The target is RelE from the Terrabacteria group: MSQYKIEFLKTAEKEFYQLPKEIQKRIANKLESLTINPYPSDVKALKNGEGRLRVRVGDYRMIYRVENDRLVILIIKVGHRKNIYRD

The starting binder is a nanobody, numbered sequentially along its chain: EVQLLESGGGEVQPGGSLRLSCAASGFTISTYITSWYRQAPGKQREWVSTILRNGRTHYAESVKGRFTISRDNAKNTLYLQMSSLRAEDTAVYYCAAREFTLIRGRAIVNAGDPYWGQGTLVTVKP

Computed backbone of the complex, before any changes:
Amino acid sequence: MSQYKIEFLKTAEKEFYQLPKEIQKRIANKLESLTINPYPSDVKALKNGEGRLRVRVGDYRMIYRVENDRLVILIIKVGHRKNIYRD
Amino acid sequence: EVQLLESGGGEVQPGGSLRLSCAASGFTISTYITSWYRQAPGKQREWVSTILRNGRTHYAESVKGRFTISRDNAKNTLYLQMSSLRAEDTAVYYCAAREFTLIRGRAIVNAGDPYWGQGTLVTVKP
């Protein structure tokens, strides 16, 4: 079984690089783990999220979708837990 | 040029142990996601184990508790310690390495196609 690739929506990419560098490093480590297992034990399916999943990194959250036909994890949104659901 | 060279395969009795090595050149092994795969005769290549850049390890259920992936960054070498070997472990074992980077200002290149070694044969006698 091949490992997954990571892709970011353009908006999620901007959100990621605006985060503190320490948080960027921790998120990168989480992304690396997702390429092996896109369904970690802390994953939560979003209600009415059309297949969107959420994982935690400290006080931050990352929303993504798994596209199994392409073996891609698409990062949709990244942000602080207080702000991530406002858009 | 990335090169991977496996060694350590051979014949072993059931319940025996072997240690596979994969010497890497052309890159620093700790900056790649590195894995072992295997292919038994007439079957598709299957994933065995992965060690991530941060050292976290993952195993296929069929080998969990029996195989250990590790690396020695000073020797730039990936290892697979196999124990409690069974007939179904007979296969050509391949090491694989793939880049994982986040590159600002370009399309995100998080993981490329893997580089593969030539393989080393492990035979567990009946």
């Amino acid at each position: 079984m091949s490992q997954y690739k990571i892709e970011f929506l353009k908006t999620a990419e901007k959100e990621f690089y605006q985060l503190p560098k320490e948080i960027q490093k921790r998120i990168a480590n989480k992304l690396e783990s997702l390429t092996i297992n896109p369904y970690p034990s802390d994953v939560k399916a979003l209600k009415n999220g059309e297949g969107r999943l959420r994982v935690r990194v400290g006080d931050y959250r990352m929303i993504y979708r798994v596209e199994n036909d392409r073996l891609v994890i698409l990062i949709i949104k990244v942000g602080h837990r207080k702000n991530i659901y406002r858009d | 040029e990335v090169q991977l060279l496996e060694s350590g395969g051979g014949e072993v009795q059931p319940g025996g142990s072997l240690r596979l090595s994969c010497a890497a050149s052309g890159f620093t092994i700790s900056t790649y996601i590195t894995s072992w795969y295997r292919q038994a005769p007439g079957k598709q290549r299957e994933w065995v184990s992965t060690i991530l850049r941060n050292g976290r390890t993952h195993y296929a259920e069929s080998v969990k508790g029996r195989f250990t992936i590790s690396r020695d960054n000073a020797k730039n070498t990936l290892y697979l310690q196999m124990s409690s070997l069974r007939a179904e472990d007979t296969a050509v074992y391949y090491c694989a390495a793939r880049e994982f980077t986040l590159i600002r200002g370009r399309a995100i290149v998080n993981a490329g196609d893997p580089y593969w070694g030539q393989g080393t044969l492990v035979t567990v006698k009946p």

All structures and all effects on binding described here are computed predictions, not measurements.

The first mutant is N54S/H58Y/N110V. In CDR2 of the binder, N54 grazes target N29 and H58 rests on target I36, while N110 in CDR3 just reaches target I6. The combination is predicted to be neutral, and the starting design remains the current lead. S54 now brushes target E32, Y58 keeps the I36 contact, V110 packs against I6, and binder D113 gains a salt bridge to target K5. Extra contacts in a model evidently need not add up to an advantage.

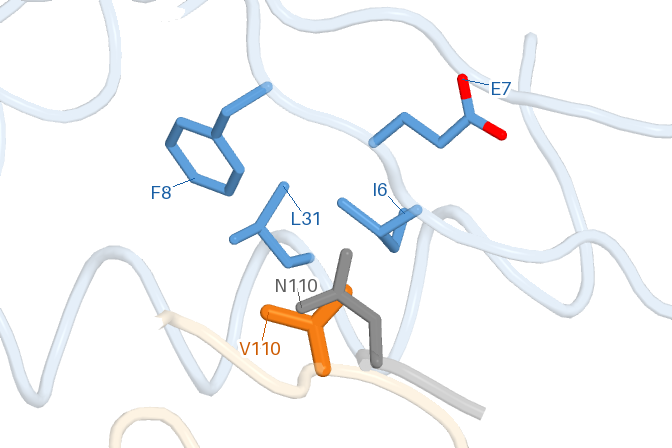
N110V is shown with the old side chain in gray, the new one in orange, and target I6, E7, F8 and L31 in blue. Only one of the repeated predictions is pictured each time, with dashes for its possible hydrogen bonds; the text counts only contacts that most of the models share.

S35D/R53L/R104I alters all three loops. S35 hydrogen-bonds to target Q3, R104 lies against target Y17, and R53 holds target E32 through packing, a backbone hydrogen bond and a salt bridge. The mutant comes out behind in the prediction. It cannot be placed reliably on the target, so its contacts are unknown, but leucine cannot form the salt bridge, which is one plausible cost.

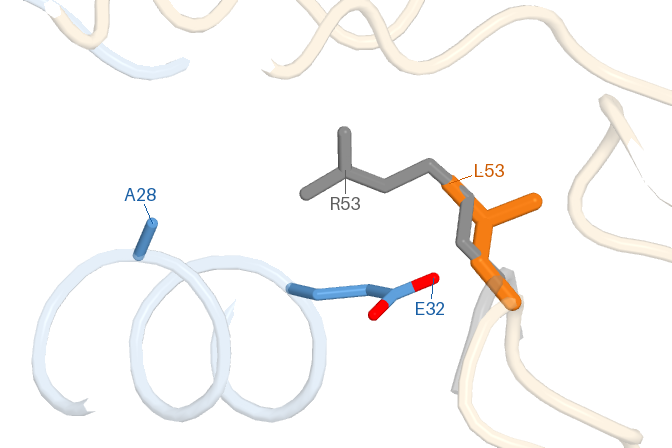
R53L is shown beside target A28 and E32.

In I29F/H58Y/N110S, the binder's I29 has no stable partner, H58 sits on target I36, and N110 skims target I6. Predicted binding is essentially unchanged, and the current lead stays. Y58 again packs on I36, while F29 and S110 make no lasting contact. Either aromatic ring seems acceptable at position 58.

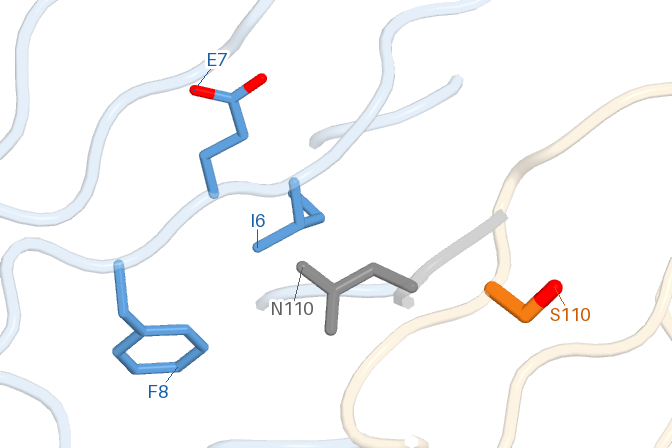
N110S appears with target I6, E7 and F8.

R53K/F100Y/I108L replaces the arginine paired with target E32, the phenylalanine lying on target L31 and E32, and the isoleucine against target F8. These mutations are predicted to weaken binding. No dependable pose emerges to separate their effects. Lysine has a shorter reach than arginine, and tyrosine brings a hydroxyl into a partly nonpolar site, so even conservative changes may disturb the fit.

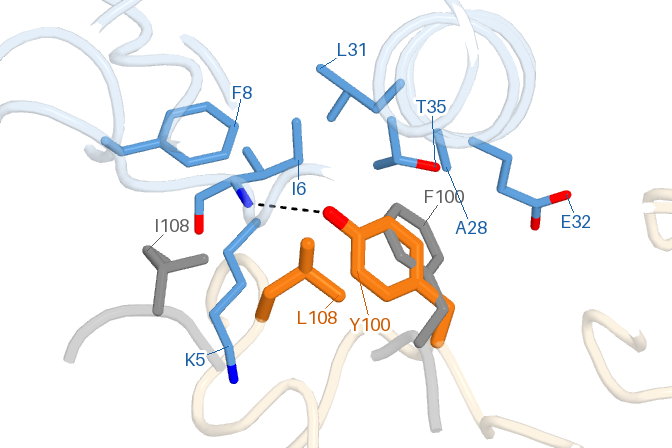
F100Y and I108L are drawn with target I6, F8, L31 and E32.

Next comes L52T/R106S/V109A. L52 packs against target E32 and S33, R106 lightly touches target E13, and V109 has no steady contact. The predicted effect is positive, and this mutant becomes the current lead. T52 retains the E32 contact, and binder L102 gains packing on target L31. A109 both packs on target I6 and forms a backbone-to-backbone hydrogen bond with it. Since I6 lies in a strand, the smaller side chain may let CDR3 approach closely enough to pair with that strand.

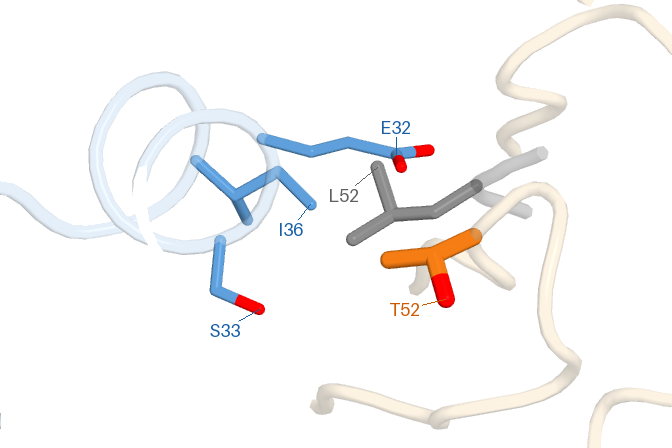
L52T is shown near target E32, S33 and I36.

On this background, N54A/N110G/A111P changes N54, which packs on target N29, N110, which now packs on target K5, and A111, which has no regular partner. The mutant comes out far ahead in the prediction, and all three mutations are carried forward. A54 keeps the N29 contact, G110 grazes target I6, and binder H58 gains target S33. P111 packs against target Q3 and T35 and makes a backbone hydrogen bond to K5. A flexible glycine followed by a rigid proline plausibly shapes the loop to follow the target strand, although no single mutation can be credited.

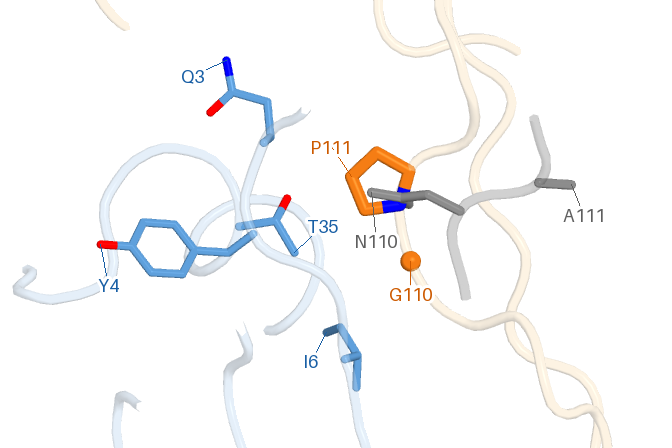
A111P and N110G are shown with target Q3, Y4, I6 and T35, the old binder overlaid on the new pose.

R98H/F100Y/P114N lies wholly within CDR3. R98 rests on target Q3, F100 covers target L31 and E32, and P114 makes no consistent contact. The set is predicted to be strongly deleterious, and it yields no trustworthy pose. F100Y has now appeared in two unfavorable mutants, which casts suspicion on the added hydroxyl without proving it responsible.

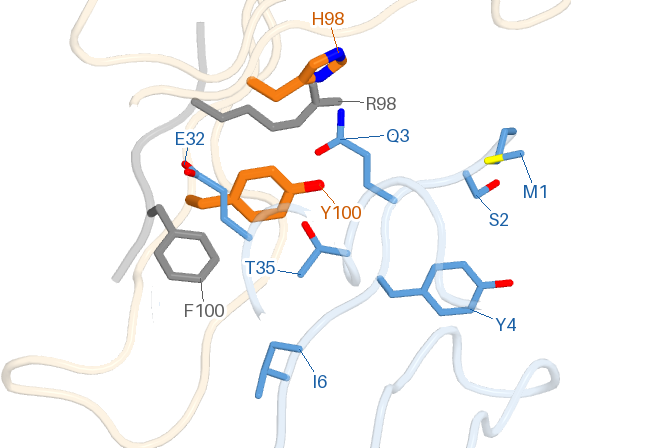
F100Y and R98H appear with target Q3, I6, E32 and T35.

In R56K/R104K/D113I, R56 sits near the like-charged target K30, and D113 has no stable partner. R104 packs on target E13 and Y17 and makes a backbone hydrogen bond to Y17. This mutant underperforms the current lead in silico. K56 brushes target S33 and I113 stays unengaged. K104 keeps both interactions with Y17 but no longer packs on E13, suggesting that arginine's broad guanidinium group spans this helix better.

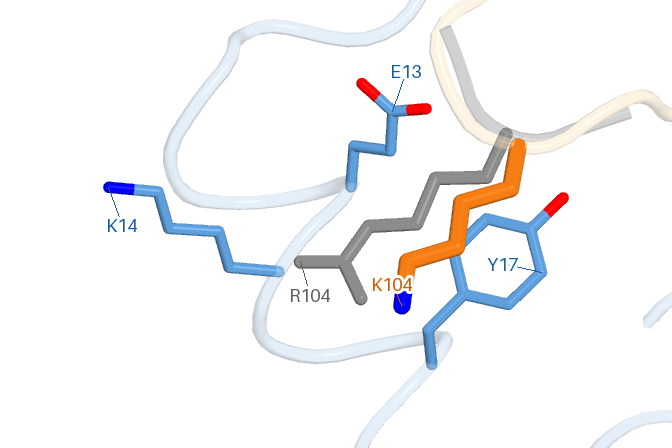
R104K is drawn beside target E13, K14 and Y17.

T52L/A54N/P111D restores two starting residues, at positions touching target E32 and N29, and replaces the proline that engages target Q3, K5 and T35. The predicted effect is strongly negative. L52 packs on target E32 and S33, N54 only grazes N29, and binder H58 loses S33. D111 retains none of the proline's contacts, a likely part of the cost, though the reversions may contribute.

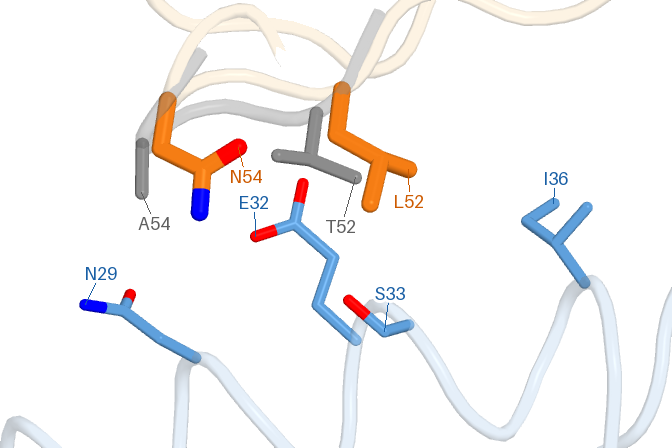
T52L and A54N are shown with target N29, E32, S33 and I36.

T50A/R104D/G110Y involves T50 on target I36, R104 on target E13 and Y17, and G110 in light contact with target I6. It falls far behind in the prediction. A50 still packs on I36, but D104 scarcely reaches Y17, and Y110 only brushes target K5. Binder P111 loses its hydrogen bond to K5 and its packing on target T35. Aspartate may be repelled by E13, while the bulky tyrosine may displace the neighboring proline.

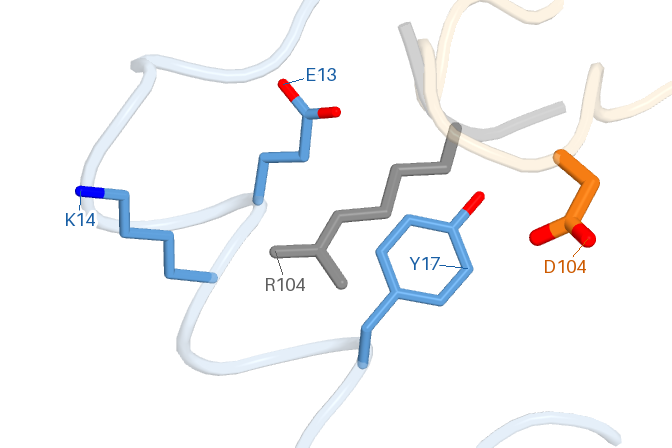
R104D appears with target E13, K14 and Y17.

T52N/R53H/A54Y rewrites consecutive CDR2 residues: T52 and R53 engage target E32, and A54 rests on target N29. The mutations are predicted to weaken binding greatly. The pose is too uncertain to interpret, but histidine, shorter than arginine and mostly uncharged, is probably a poor partner for E32.

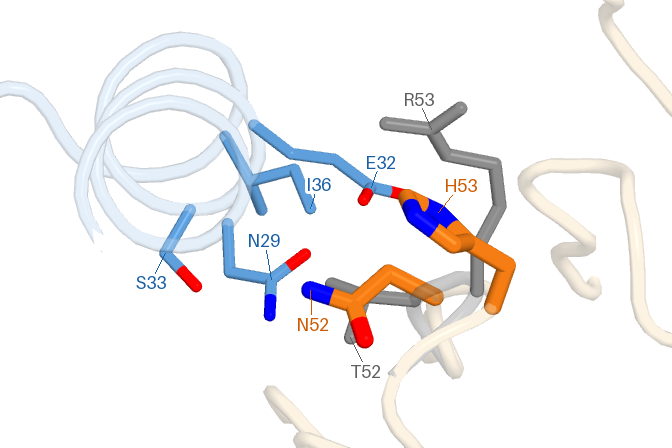
R53H and T52N are overlaid on the earlier design's pose, with target N29, E32, S33 and I36.

In R98Y/G105K/A109D, R98 packs on target Q3, G105 makes a backbone hydrogen bond to target E13, and A109 pairs with and packs on target I6. The mutant underperforms by a wide margin in silico. Y98 adds a hydrogen bond to Q3, but K105 loses the bond to E13, and D109 keeps only its backbone pairing. Binder A54 and H58 also release target N29 and S33, respectively. The loop may need glycine's freedom at 105, and a carboxylate is probably ill suited to the nonpolar I6.

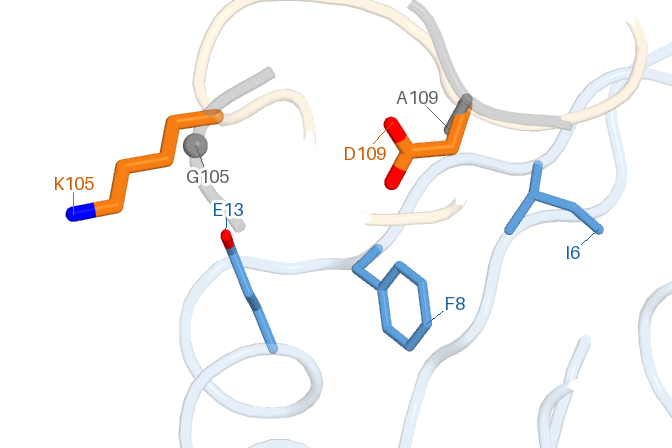
A109D and G105K are drawn with target I6, F8 and E13.

T52G/A54L/I103L changes the CDR2 residues on target E32 and N29, along with I103, which skims target E13 and Y17. Its predicted effect is large and negative. L54 and L103 keep similar contacts, and binder R53 gains a hydrogen bond to N29. However, G52 hardly touches the target, and binder W47 and H58 lose their packing on target I36 and S33, respectively. Removing the side chain at 52 while enlarging 54 may shift how the binder sits on this helix.

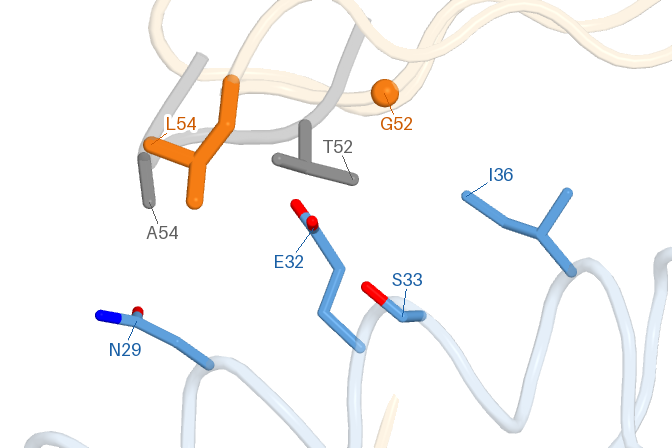
T52G and A54L are shown near target N29, E32, S33 and I36.

R56F/L102I/P114I replaces R56 near target K30, L102 on target F16 and A28, and the unengaged P114. The combination is predicted to be highly deleterious. F56 grazes target S33, I102 keeps the leucine's partners, and I114 remains free. Binder A107 gains a backbone pairing with target F8, while P111 loses its hydrogen bond to target K5. This hints at a shifted CDR3, but the contacts do not explain so large an effect.

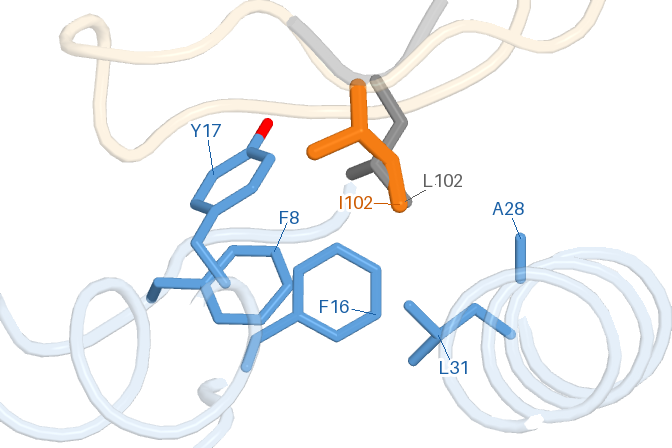
L102I appears among target F8, F16, Y17, A28 and L31.

R56G/R104W/P111L removes the charge near target K30, the arginine on target E13 and Y17, and the proline at target Q3, K5 and T35. It comes out far behind in the prediction, with no well-defined binding pose. Changing two well-engaged CDR3 residues probably outweighs any relief of charge repulsion.

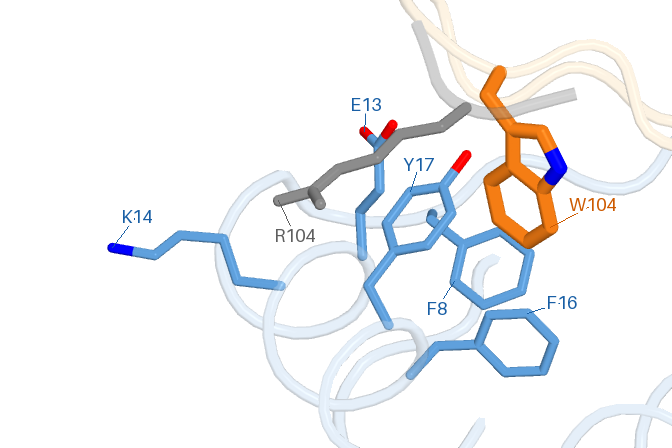
R104W is drawn with target E13, K14, F16 and Y17.

In T34M/R56N/I108T, neither T34 nor I108 has a steady contact in the current lead, and R56 lies close to target K30. These mutations are predicted to strengthen binding, and the mutant becomes the current lead. M34 makes no lasting contact, N56 brushes target S33, T108 grazes target I6, and binder H58 loses S33. Relief of repulsion from K30 may help, but other mutants lacking this charge fare poorly, and the contacts leave the cause unsettled.

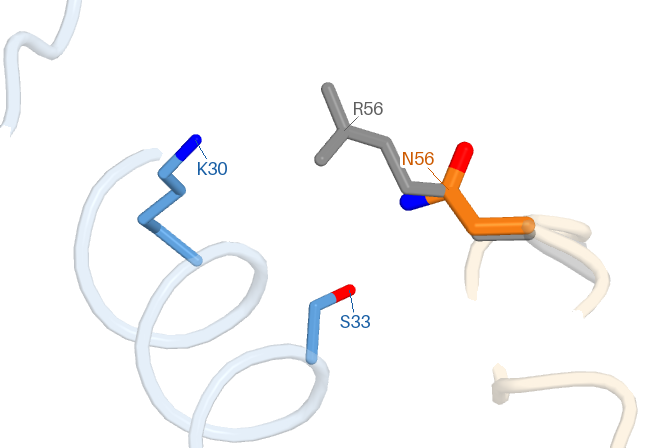
R56N is shown beside target K30 and S33.

R98L/T108F/G112E alters R98, now without a stable partner, and T108 and G112, which lightly touch target I6 and K5, respectively. The predicted effect is sharply negative. L98 remains unengaged, F108 skims target I6 and E7, and E112 only brushes K5. Binder R104 loses its backbone hydrogen bond to target Y17, so the larger side chains at 108 and 112 may act indirectly, by changing the loop's shape.

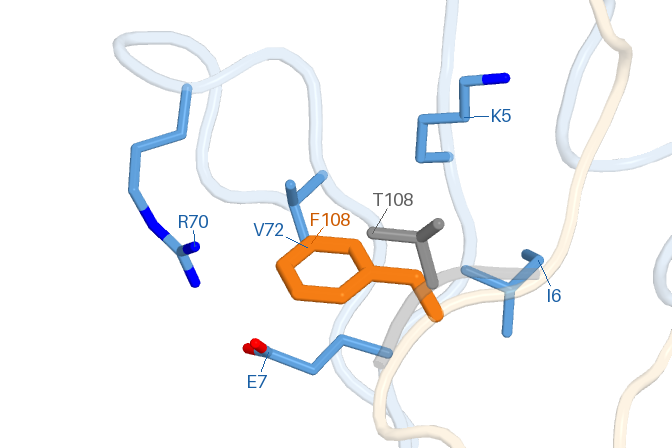
T108F appears with target K5, I6, E7, R70 and V72.

A54Q/R98Y/P111D changes A54 on target N29, the unengaged R98, and P111, which hydrogen-bonds to target K5 and packs on target T35. The mutant greatly underperforms in silico. Q54 keeps N29 and Y98 packs on target Q3, but D111 again has no steady contact. Binder L102 also loses packing on target F8, and R104 its hydrogen bond to target Y17. The proline may therefore help organize much of CDR3.

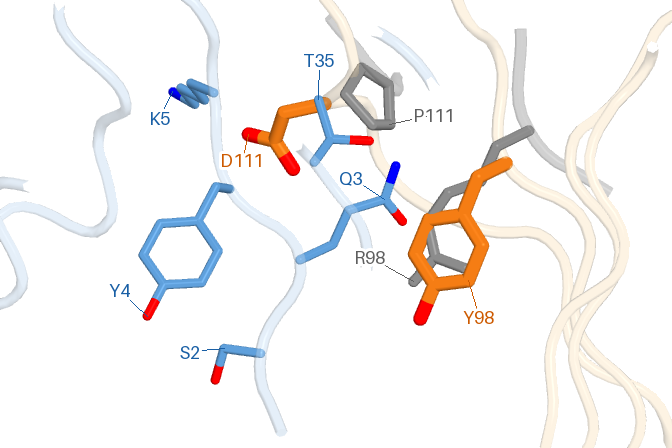
P111D and R98Y are drawn with target Q3, Y4, K5 and T35.

The best design overall carries T34M/L52T/N54A/R56N/R106S/I108T/V109A/N110G/A111P. It has a confidently modelled interface and comes out far ahead of the starting nanobody in the prediction.

Its sequence is: EVQLLESGGGEVQPGGSLRLSCAASGFTISTYIMSWYRQAPGKQREWVSTITRAGNTHYAESVKGRFTISRDNAKNTLYLQMSSLRAEDTAVYYCAAREFTLIRGSATAGPGDPYWGQGTLVTVKP

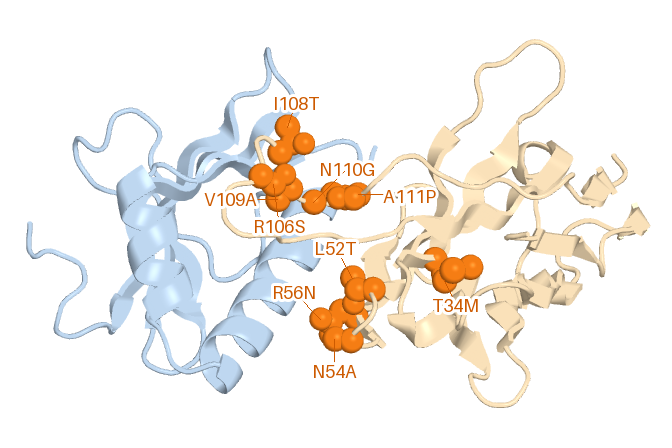
The final complex is shown with the target in pale blue, the binder in pale orange, and side chains that differ from the start as orange spheres.

The predictions favor a binder that engages three parts of RelE. On the target helix from A28 to I36, they favor binder R53 as the salt-bridge partner of E32, flanked by the small T52 and A54. Binder I33 also packs on E32, and W47, T50 and H58 cover I36. The nonpolar binder residues F100 and L102 link this helix to target I6, F8 and F16.

Along the target strand at K5 and I6, the preference is for backbone hydrogen bonds from a compact A109, G110 and P111 segment of the binder. On the helix bearing target E13 and Y17, it is for binder R104 and G105. Near target K30, the best design carries a neutral asparagine at 56.

Because the mutations come in groups, each warning is an inference. The predictions argue against replacing binder R53, R104 or P111, adding a hydroxyl to F100, placing bulky residues at 54, or introducing acidic side chains at 104, 109 or 111. Above all, they favor a CDR3 that keeps its backbone hydrogen bonds to the target over one that gains an isolated side-chain contact.